Changing a nanobody against a TetR family transcriptional regulator

The surface this nanobody covers on its target, a TetR family transcriptional regulator, is built from several helices and the short loops beside them. It mixes charged side chains with aromatic rings and prolines. Every complex described here is a computed model, and every binding outcome is a prediction drawn from such models rather than a measurement.

Target sequence: MSGLRERKKAKTRAAIQEHALRLFRDQGYAETTVQEIAAAAEVSPATFFRYFPTKEDTIVFDRLDPLMIELFRGQPAGLHPTEALRAAIRQSLDVLSEDEWALESQRQRLVMSVPELRARMLDQLYSGIDLLAELAAERTGRSADDFAVRAWAGAVVGVVMATYQFLALDAPLAEYLKTMDQAFDELAKLSLEPHAT

Starting nanobody: QVQLVESGGGLVQPGGSLRLSCAASGFTFRKYWFNWYRQVPGQGLEWVTSISYYGGTEYADSVKGRFTVSRDNPKSTVSLQMNSLKPEDTGVYYCMANRYSLPYEEHWGQGTQVTVSS

Modelled complex:
Amino acid sequence: MSGLRERKKAKTRAAIQEHALRLFRDQGYAETTVQEIAAAAEVSPATFFRYFPTKEDTIVFDRLDPLMIELFRGQPAGLHPTEALRAAIRQSLDVLSEDEWALESQRQRLVMSVPELRARMLDQLYSGIDLLAELAAERTGRSADDFAVRAWAGAVVGVVMATYQFLALDAPLAEYLKTMDQAFDELAKLSLEPHAT
Amino acid sequence: QVQLVESGGGLVQPGGSLRLSCAASGFTFRKYWFNWYRQVPGQGLEWVTSISYYGGTEYADSVKGRFTVSRDNPKSTVSLQMNSLKPEDTGVYYCMANRYSLPYEEHWGQGTQVTVSS
Repeated sequence: MSGLRERKKAKTRAAIQEHALRLFRDQGYAETTVQEIAAAAEVSPATFFRYFPTKEDTIVFDRLDPLMIELFRGQPAGLHPTEALRAAIRQSLDVLSEDEWALESQRQRLVMSVPELRARMLDQLYSGIDLLAELAAERTGRSADDFAVRAWAGAVVGVVMATYQFLALDAPLAEYLKTMDQAFDELAKLSLEPHAT
Repeated sequence: QVQLVESGGGLVQPGGSLRLSCAASGFTFRKYWFNWYRQVPGQGLEWVTSISYYGGTEYADSVKGRFTVSRDNPKSTVSLQMNSLKPEDTGVYYCMANRYSLPYEEHWGQGTQVTVSS
């Protein structure tokens, strides 16, 4: 029963984001107000602010997608955090239709084209180190403050940023996934393991 | 356990000022955004202002320019400076902490009364 309530909240949040993206695209980011977004989503301003603290946050996600977090936690217990994350990312993206991927590409293009949104996205990627450290700590039984755990979380963010900057924002989903996998593979190839002496 | 405790409410004359405080405990403060809501007599719950975990703010049109929200992460407090108060600002003011997670997190204080009357 708690799952039904959470799905309704996720649906409301998604509807707000959908209408925000449409309005930003159709009339411009700066020209769109929270009141207009709330009206389009058929919610009150009071309800809007239960889900998003600002207009910017309708487009720039402040944490990993809840579906990807759930998929990460559901990976086989013996799987290394990197491989668990790869699987979770692929699974979370595999459910997208072509139209849904096109909308995600439009969102990413908008974020990169508006300086304040781009800056907010970079701040949120930096803050994502804490979340990734928590997830890896859960999986490994280590502390989230363990330096190896935090170093791993930092490296993951670095891979994500490199992939994001490397690809054209309108790349097909298959190309996006291939490039992400290549970035993780290149990281693994770096001579970062001490030579046994 | 999670707690939000509002303080600083009271009786003030029109044109006066009050500073509300919301003290948070039992969770990692910097991971949450905060809202102030008010319950005006005879009306539903009205949103007043929002502050993100990065310090971005939004204000209801009725309070813009008169109210200022701020947060102090080291002290785990959110403040609402209310200037040029009007009788229509009378109500119970609630602090609320939000975090998008699964399950979705939403925590409310018990409220503090603000009365603006001559």

Residues are numbered sequentially along each chain, not by an antibody scheme. Changes are always in the binder, whose three binding loops are CDR1, CDR2 and CDR3. Each trial is compared with the parent sequence, meaning the best design so far.

Trial 1. Y54F removes the hydroxyl from a CDR2 tyrosine that rests against target R120 and hydrogen bonds to target S127. Against the parent sequence, the variant loses on predicted affinity. It yields no reliable model of the complex, so its contacts are unknown. Since only the hydroxyl differs, that polar group probably helps seat the loop.

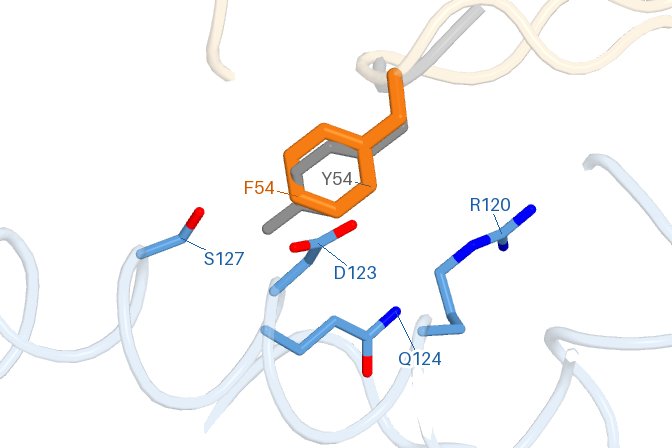
Y54F near target R120, D123, Q124 and S127, with the old side chain in gray, the new one in orange and target residues in blue. Throughout, dashed lines are the polar contacts of just the one model drawn; the text goes by what most predictions agree on, which may be fewer bonds.

Trial 2. S50T adds a methyl group to a CDR2 serine that touches target P53 and hydrogen bonds to its backbone. The short version for S50T: likely worse binding. The model cannot place this variant with confidence. Threonine keeps the hydroxyl, so the trouble may be a branched side chain in a space that only fits serine.

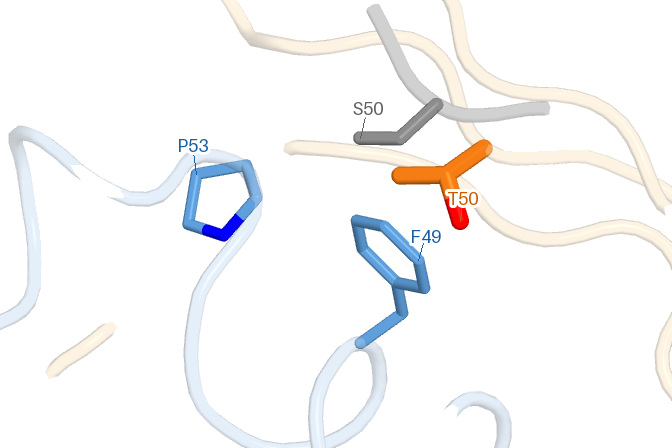
S50T beside target F49 and P53.

Trial 3. N98R and S101H arrive together in CDR3. N98 hydrogen bonds to the backbone of target R50, while S101 has no lasting target contact. Binding of this variant is predicted to be far stronger than that of the parent sequence, and both changes are carried forward. R98 keeps the backbone bond and lies against R50, despite their like charges. H101 hydrogen bonds to target D65 and the backbone of Q124, and packs against target G128 and L131. Histidine offers both a flat ring and polar nitrogens, which plausibly suits this mixed patch, but the gain cannot be assigned to either change alone.

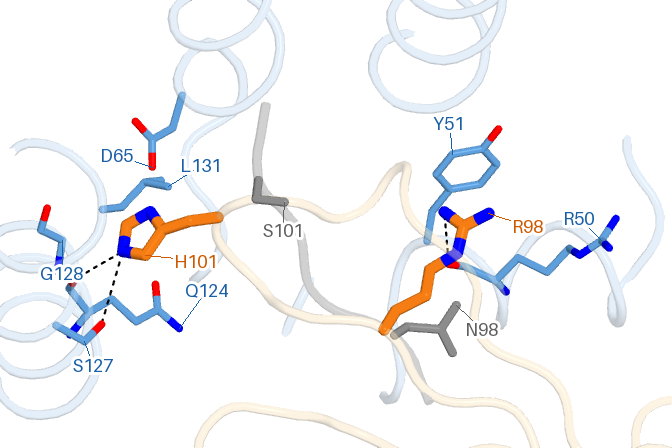
N98R and S101H among target R50, D65, Q124, G128 and L131.

Trial 4. S52K replaces a small CDR2 residue touching target P53. With it comes Y104F, at a CDR3 tyrosine that lies against target E6, K9, A10, R13, Y51 and P66 and bonds to K9 through its own backbone. The pair loses heavily to the parent sequence on predicted affinity. No dependable binding arrangement emerges. A long, charged lysine may not fit beside P53, or the tyrosine hydroxyl may matter; this trial cannot separate the two.

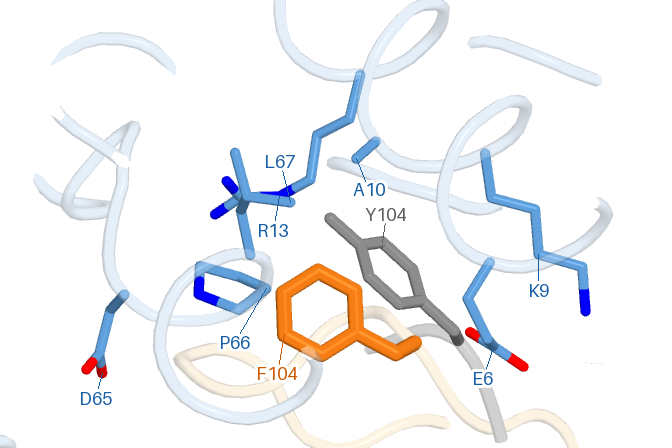
Y104F near target E6, K9, A10, R13 and P66.

Trial 5. R99G strips the side chain from a CDR3 arginine that has no steady contact with the target. In short, binding is likely much worse. The variant's position on the target is uncertain, and no lost contact explains the result. Glycine makes a backbone more flexible, so it may unsettle the loop that presents R98 and H101.

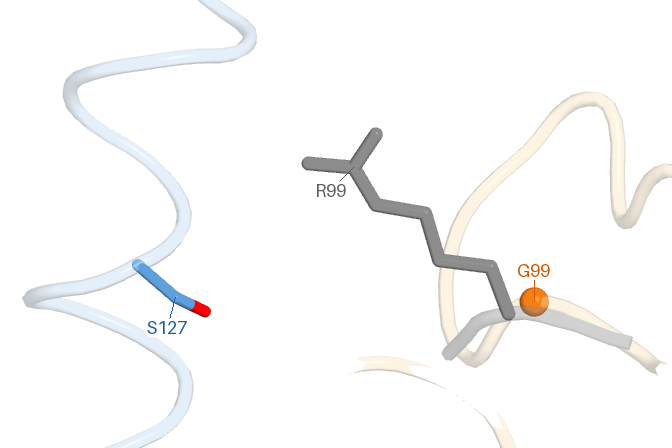
R99G with target S127.

Trial 6. W33Y shrinks a CDR1 ring that sits against target Y51, P53 and F61, while Y54D puts an acid in place of the CDR2 ring resting on target R120. The predicted binding here is far weaker than that of the parent sequence. The modelling settles on no trustworthy complex. Both changes remove aromatic surface, and either or both could be responsible.

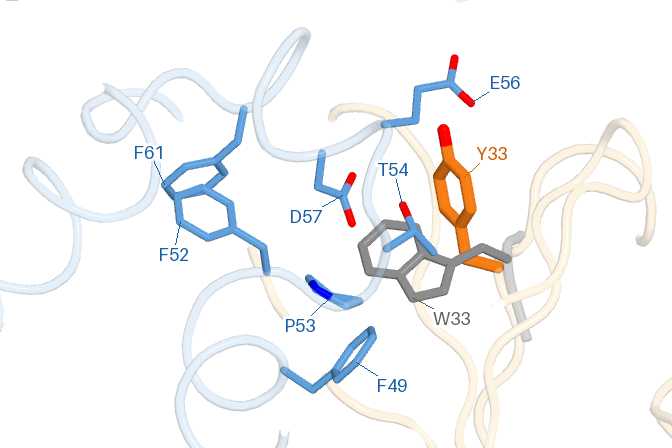
W33Y near target F49, F52, P53 and F61.

Trial 7. Y104S removes the CDR3 ring that spans target E6, K9, A10, R13, Y51 and P66. Set against the parent sequence, the variant loses on computed affinity. S104 makes a hydrogen bond to E6 but gives up the broad packing, and binder R98 now sits near the like charge of target R13. A small neutral side chain apparently offers too little in exchange for the ring.

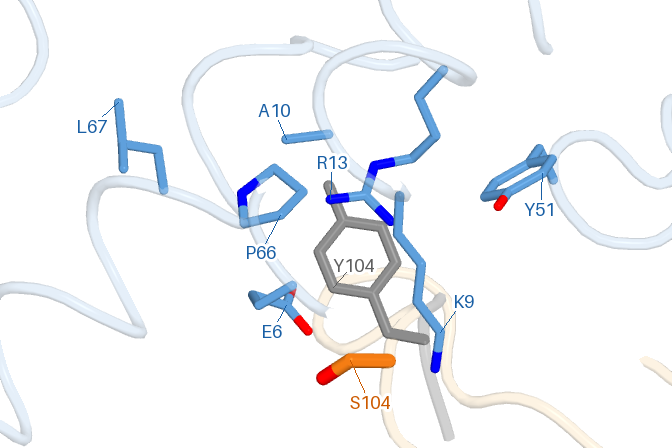
Y104S among target E6, K9, A10, R13, Y51 and P66.

Trial 8. Y54K puts lysine in place of the CDR2 tyrosine against target R120. H101N replaces the CDR3 histidine that bonds to target D65 and Q124 and touches G128 and L131. The short version for this pair: likely much worse binding. There is no reliable model to inspect. Lysine could be repelled by R120, and asparagine lacks the histidine's ring, but neither explanation is tested alone.

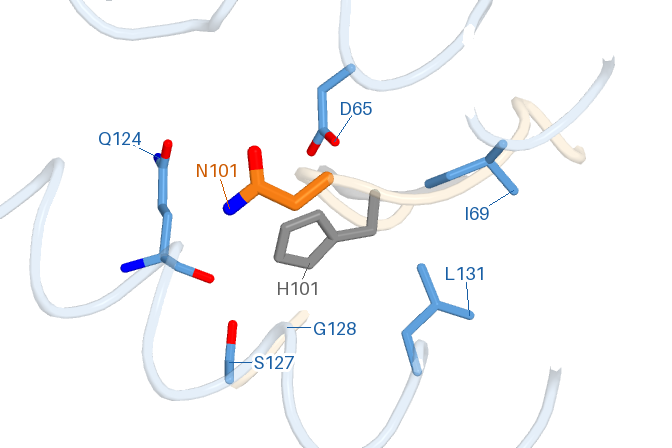
H101N near target D65, Q124, G128 and L131.

Trial 9. S52D places a negative charge at the CDR2 serine touching target P53. This variant's modelled binding is far weaker than the parent sequence's. D52 does form a salt bridge with target R120, but it no longer touches P53. Binder S50 also loses its packing on P53, and binder E58 lies near the like charge of target E56. The new charge seems to draw CDR2 out of its fit against the proline, a reminder that an added salt bridge need not be a net gain.

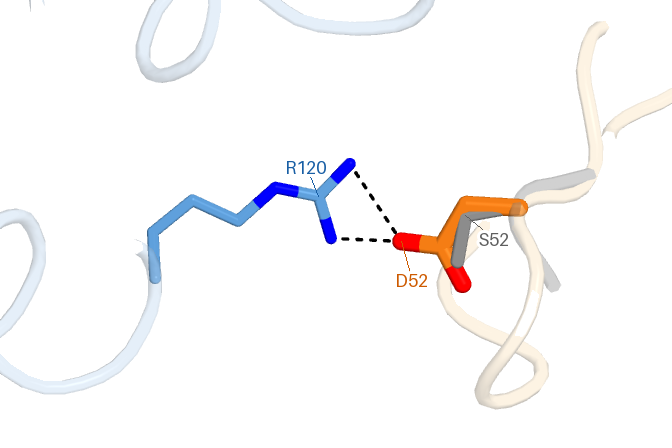
S52D with target R120.

Trial 10. E105K reverses the charge of a CDR3 residue with no persistent target contact. Compared with the parent sequence, it loses on predicted affinity. K105 finds no steady partner either, but its neighbours shift: H101 leaves target G128, P103 leaves P66 and Y104 leaves A10, while L102 gains P66. The cost is probably indirect, through the shape or overall charge of the loop.

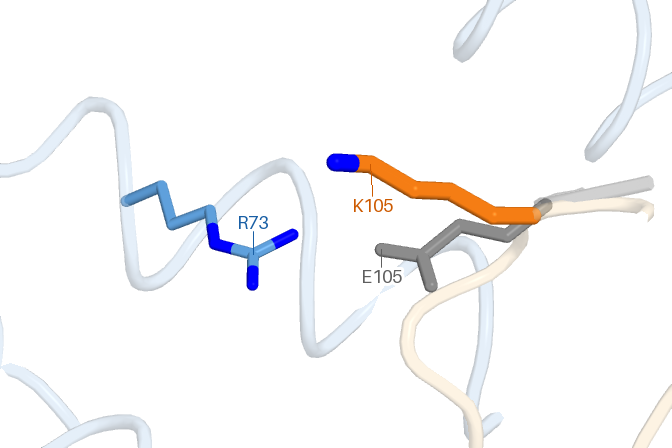
E105K with target R73.

Trial 11. Y100M replaces a CDR3 tyrosine that packs against target F61 and Q124 and hydrogen bonds to Q124 and the backbone of D62. In brief, there is likely no change in binding, and the parent sequence stays. M100 makes no hydrogen bonds but lies against target Q124 and S127. A flexible, fairly large side chain may supply enough packing to stand in for the ring.

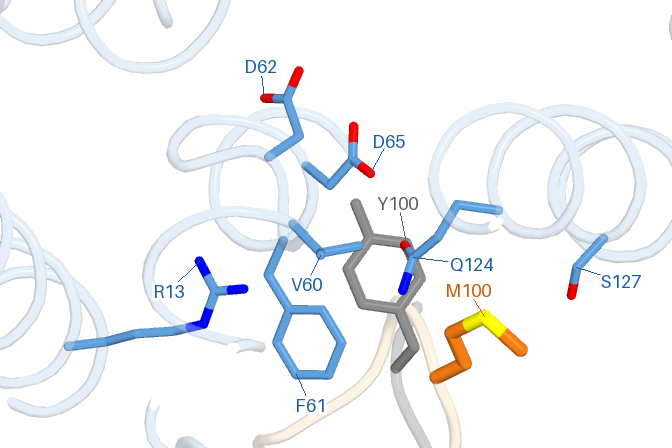
Y100M among target F61, D62, Q124 and S127.

Trial 12. K31L exchanges a CDR1 lysine, salt-bridged to target D130, for a nonpolar residue. Predicted binding is stronger than that of the parent sequence, so L31 is carried forward. The leucine packs against D130, and the contacts of binder R98 and H101 rearrange. The contacts alone do not explain the gain. Exposed salt bridges are often worth little because water competes for both charges, so a compact nonpolar contact may serve better here.

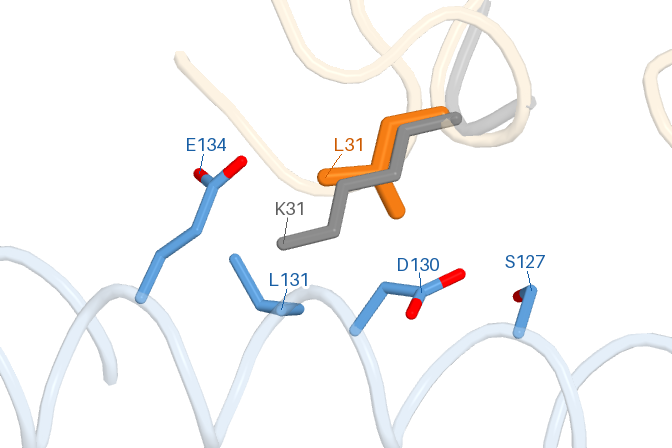
K31L near target S127, D130, L131 and E134.

Trial 13. L31F enlarges that CDR1 leucine, which touches target D130, to an aromatic ring. Against the parent sequence, the variant loses on expected affinity. F31 reaches target S127 as well as D130, and the contacts of binder R98 and H101 return to those seen with lysine. Touching more of the target does not help; the rigid ring may fit this helix less comfortably than leucine.

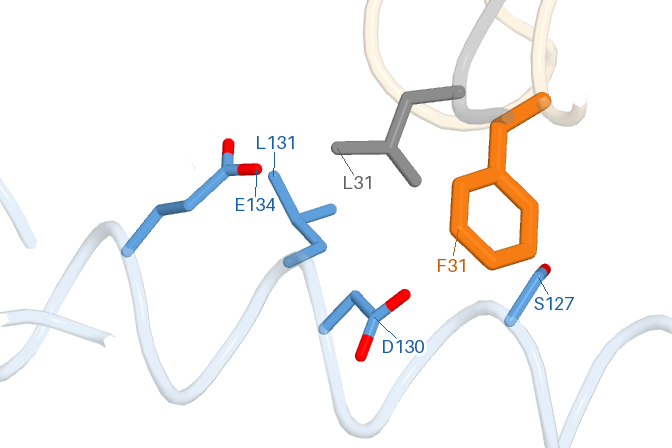
L31F near target S127, D130, L131 and E134.

Trial 14. L102A shortens a CDR3 leucine resting on target I69. The short version for L102A: likely no change, so leucine is kept. A102 only grazes target P66 and I69, while binder W33 gains contact with target F52, and binder Y104 with P66. Either the leucine contributes little or these small adjustments make up for it.

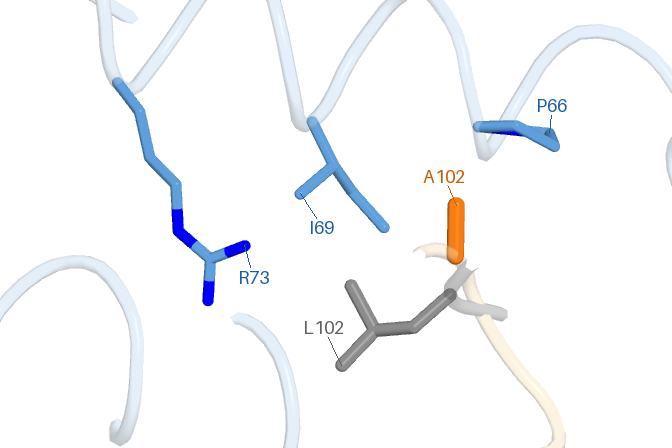
L102A near target P66, I69 and R73.

Trial 15. S52T adds a methyl group to the CDR2 serine against target P53. This variant's computed binding is stronger than that of the parent sequence, and T52 is carried forward. Threonine stays on P53. Around it, binder Y37, S50 and Y54 gain hydrogen bonds to the backbones of target R50, P53 and S127 respectively, though Y54 lets go of target T54 and R120. Unlike aspartate or lysine, threonine is small and neutral, and it probably fills a little spare room without displacing the loop.

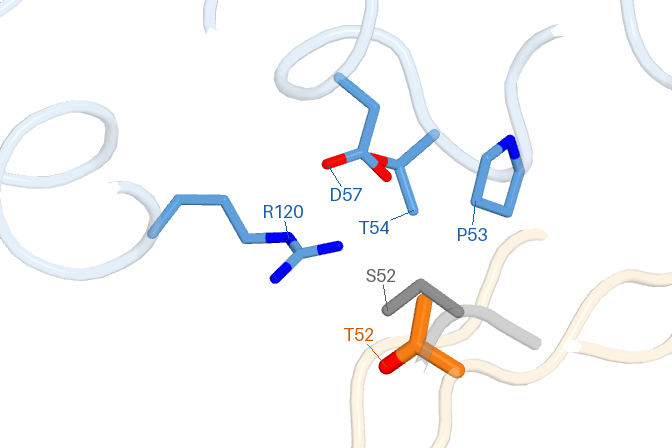
S52T near target P53, T54, D57 and R120.

Trial 16. W33Y now comes alone, at the CDR1 tryptophan lying against target R50, Y51, F52, P53 and F61. It loses to the parent sequence on predicted affinity by a wide margin. Y33 hydrogen bonds to the backbones of R50 and Y51 but packs only on P53, and binder Y54 and H101 lose their bonds to the backbone of target S127. The broad double ring of tryptophan appears to fill this aromatic patch in a way that new hydrogen bonds cannot replace.

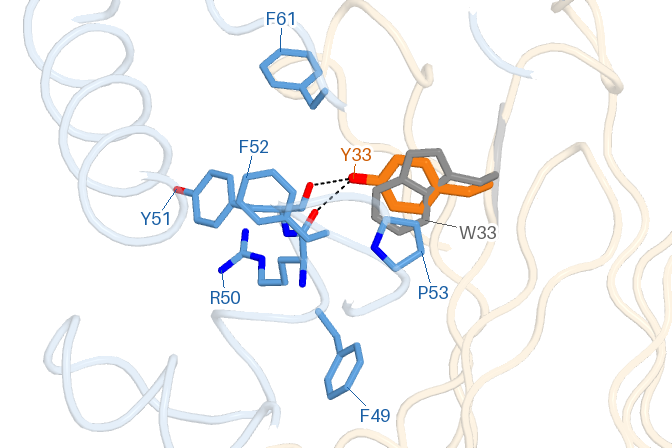
W33Y among target R50, Y51, F52, P53 and F61.

Trial 17. Y53H alters a CDR2 tyrosine with no steady target contact, and Y104D replaces the CDR3 ring against target K9, A10, R13, Y51 and P66. In short, binding is likely unchanged, and neither change is kept. H53 touches target D123 and S127 and bonds to the D123 backbone, while D104 forms a salt bridge with target R13. Aspartate may suit this basic patch better than serine does, or H53 may be offsetting a loss at 104.

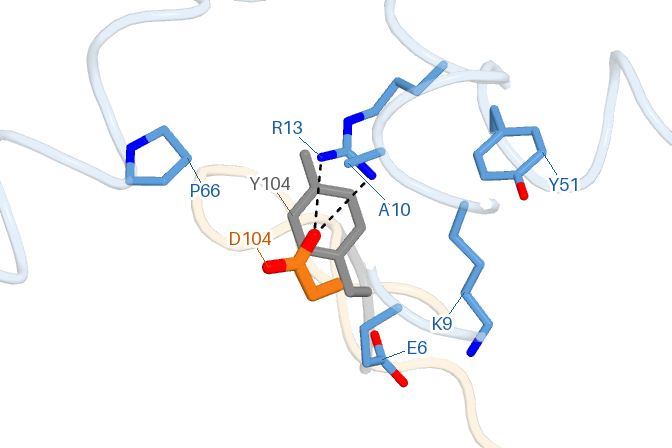
Y104D near target K9, A10, R13, Y51 and P66.

The best design overall comes from trial 15 and carries K31L, S52T, N98R and S101H. It is predicted to bind far better than the starting nanobody, and its interface is modelled with confidence.

Final nanobody: QVQLVESGGGLVQPGGSLRLSCAASGFTFRLYWFNWYRQVPGQGLEWVTSITYYGGTEYADSVKGRFTVSRDNPKSTVSLQMNSLKPEDTGVYYCMARRYHLPYEEHWGQGTQVTVSS

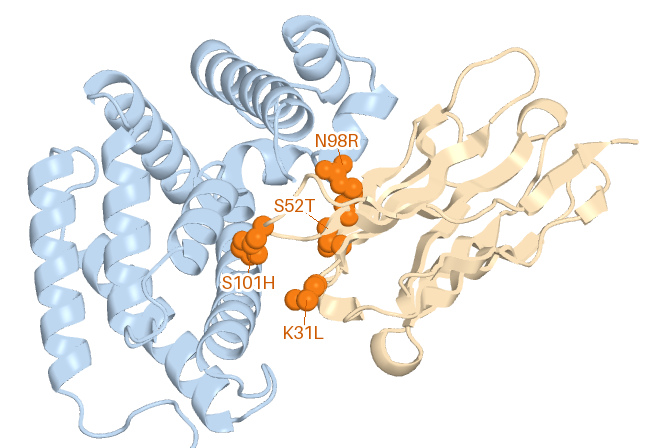
The whole final complex, with the target in pale blue, the binder in pale orange and the side chains that differ from the start as orange spheres.

The predictions favor a binder built around the target stretch from F49 to P53, with nearby F61. Binder position 33 wants tryptophan there, and target P53 wants small neutral neighbours: serine at 50 and threonine at 52. Unchanged binder residues N35, Y37, W47 and M96 cover target A46, F49 and R50, and E106 pairs with R50, though none of these is tested. Along the target helix from D123 to L131, the models favor tyrosine at 54, leucine at 31 and histidine at 101, which also reaches target D65 and is supported only in combination with arginine at 98. Tyrosine at 104 covers the target's first helix, while positions 100 and 102 tolerate methionine and alanine respectively.

The predictions argue against a charge at 52, extra bulk at 31 or 50, a smaller ring at 33, loss of the hydroxyl at 54 and serine at 104. They also disfavor glycine at 99 and lysine at 105, even though the residues replaced had no steady target contact. On this surface, close fit and a well-supported CDR3 are expected to count for more than an extra salt bridge or hydrogen bond.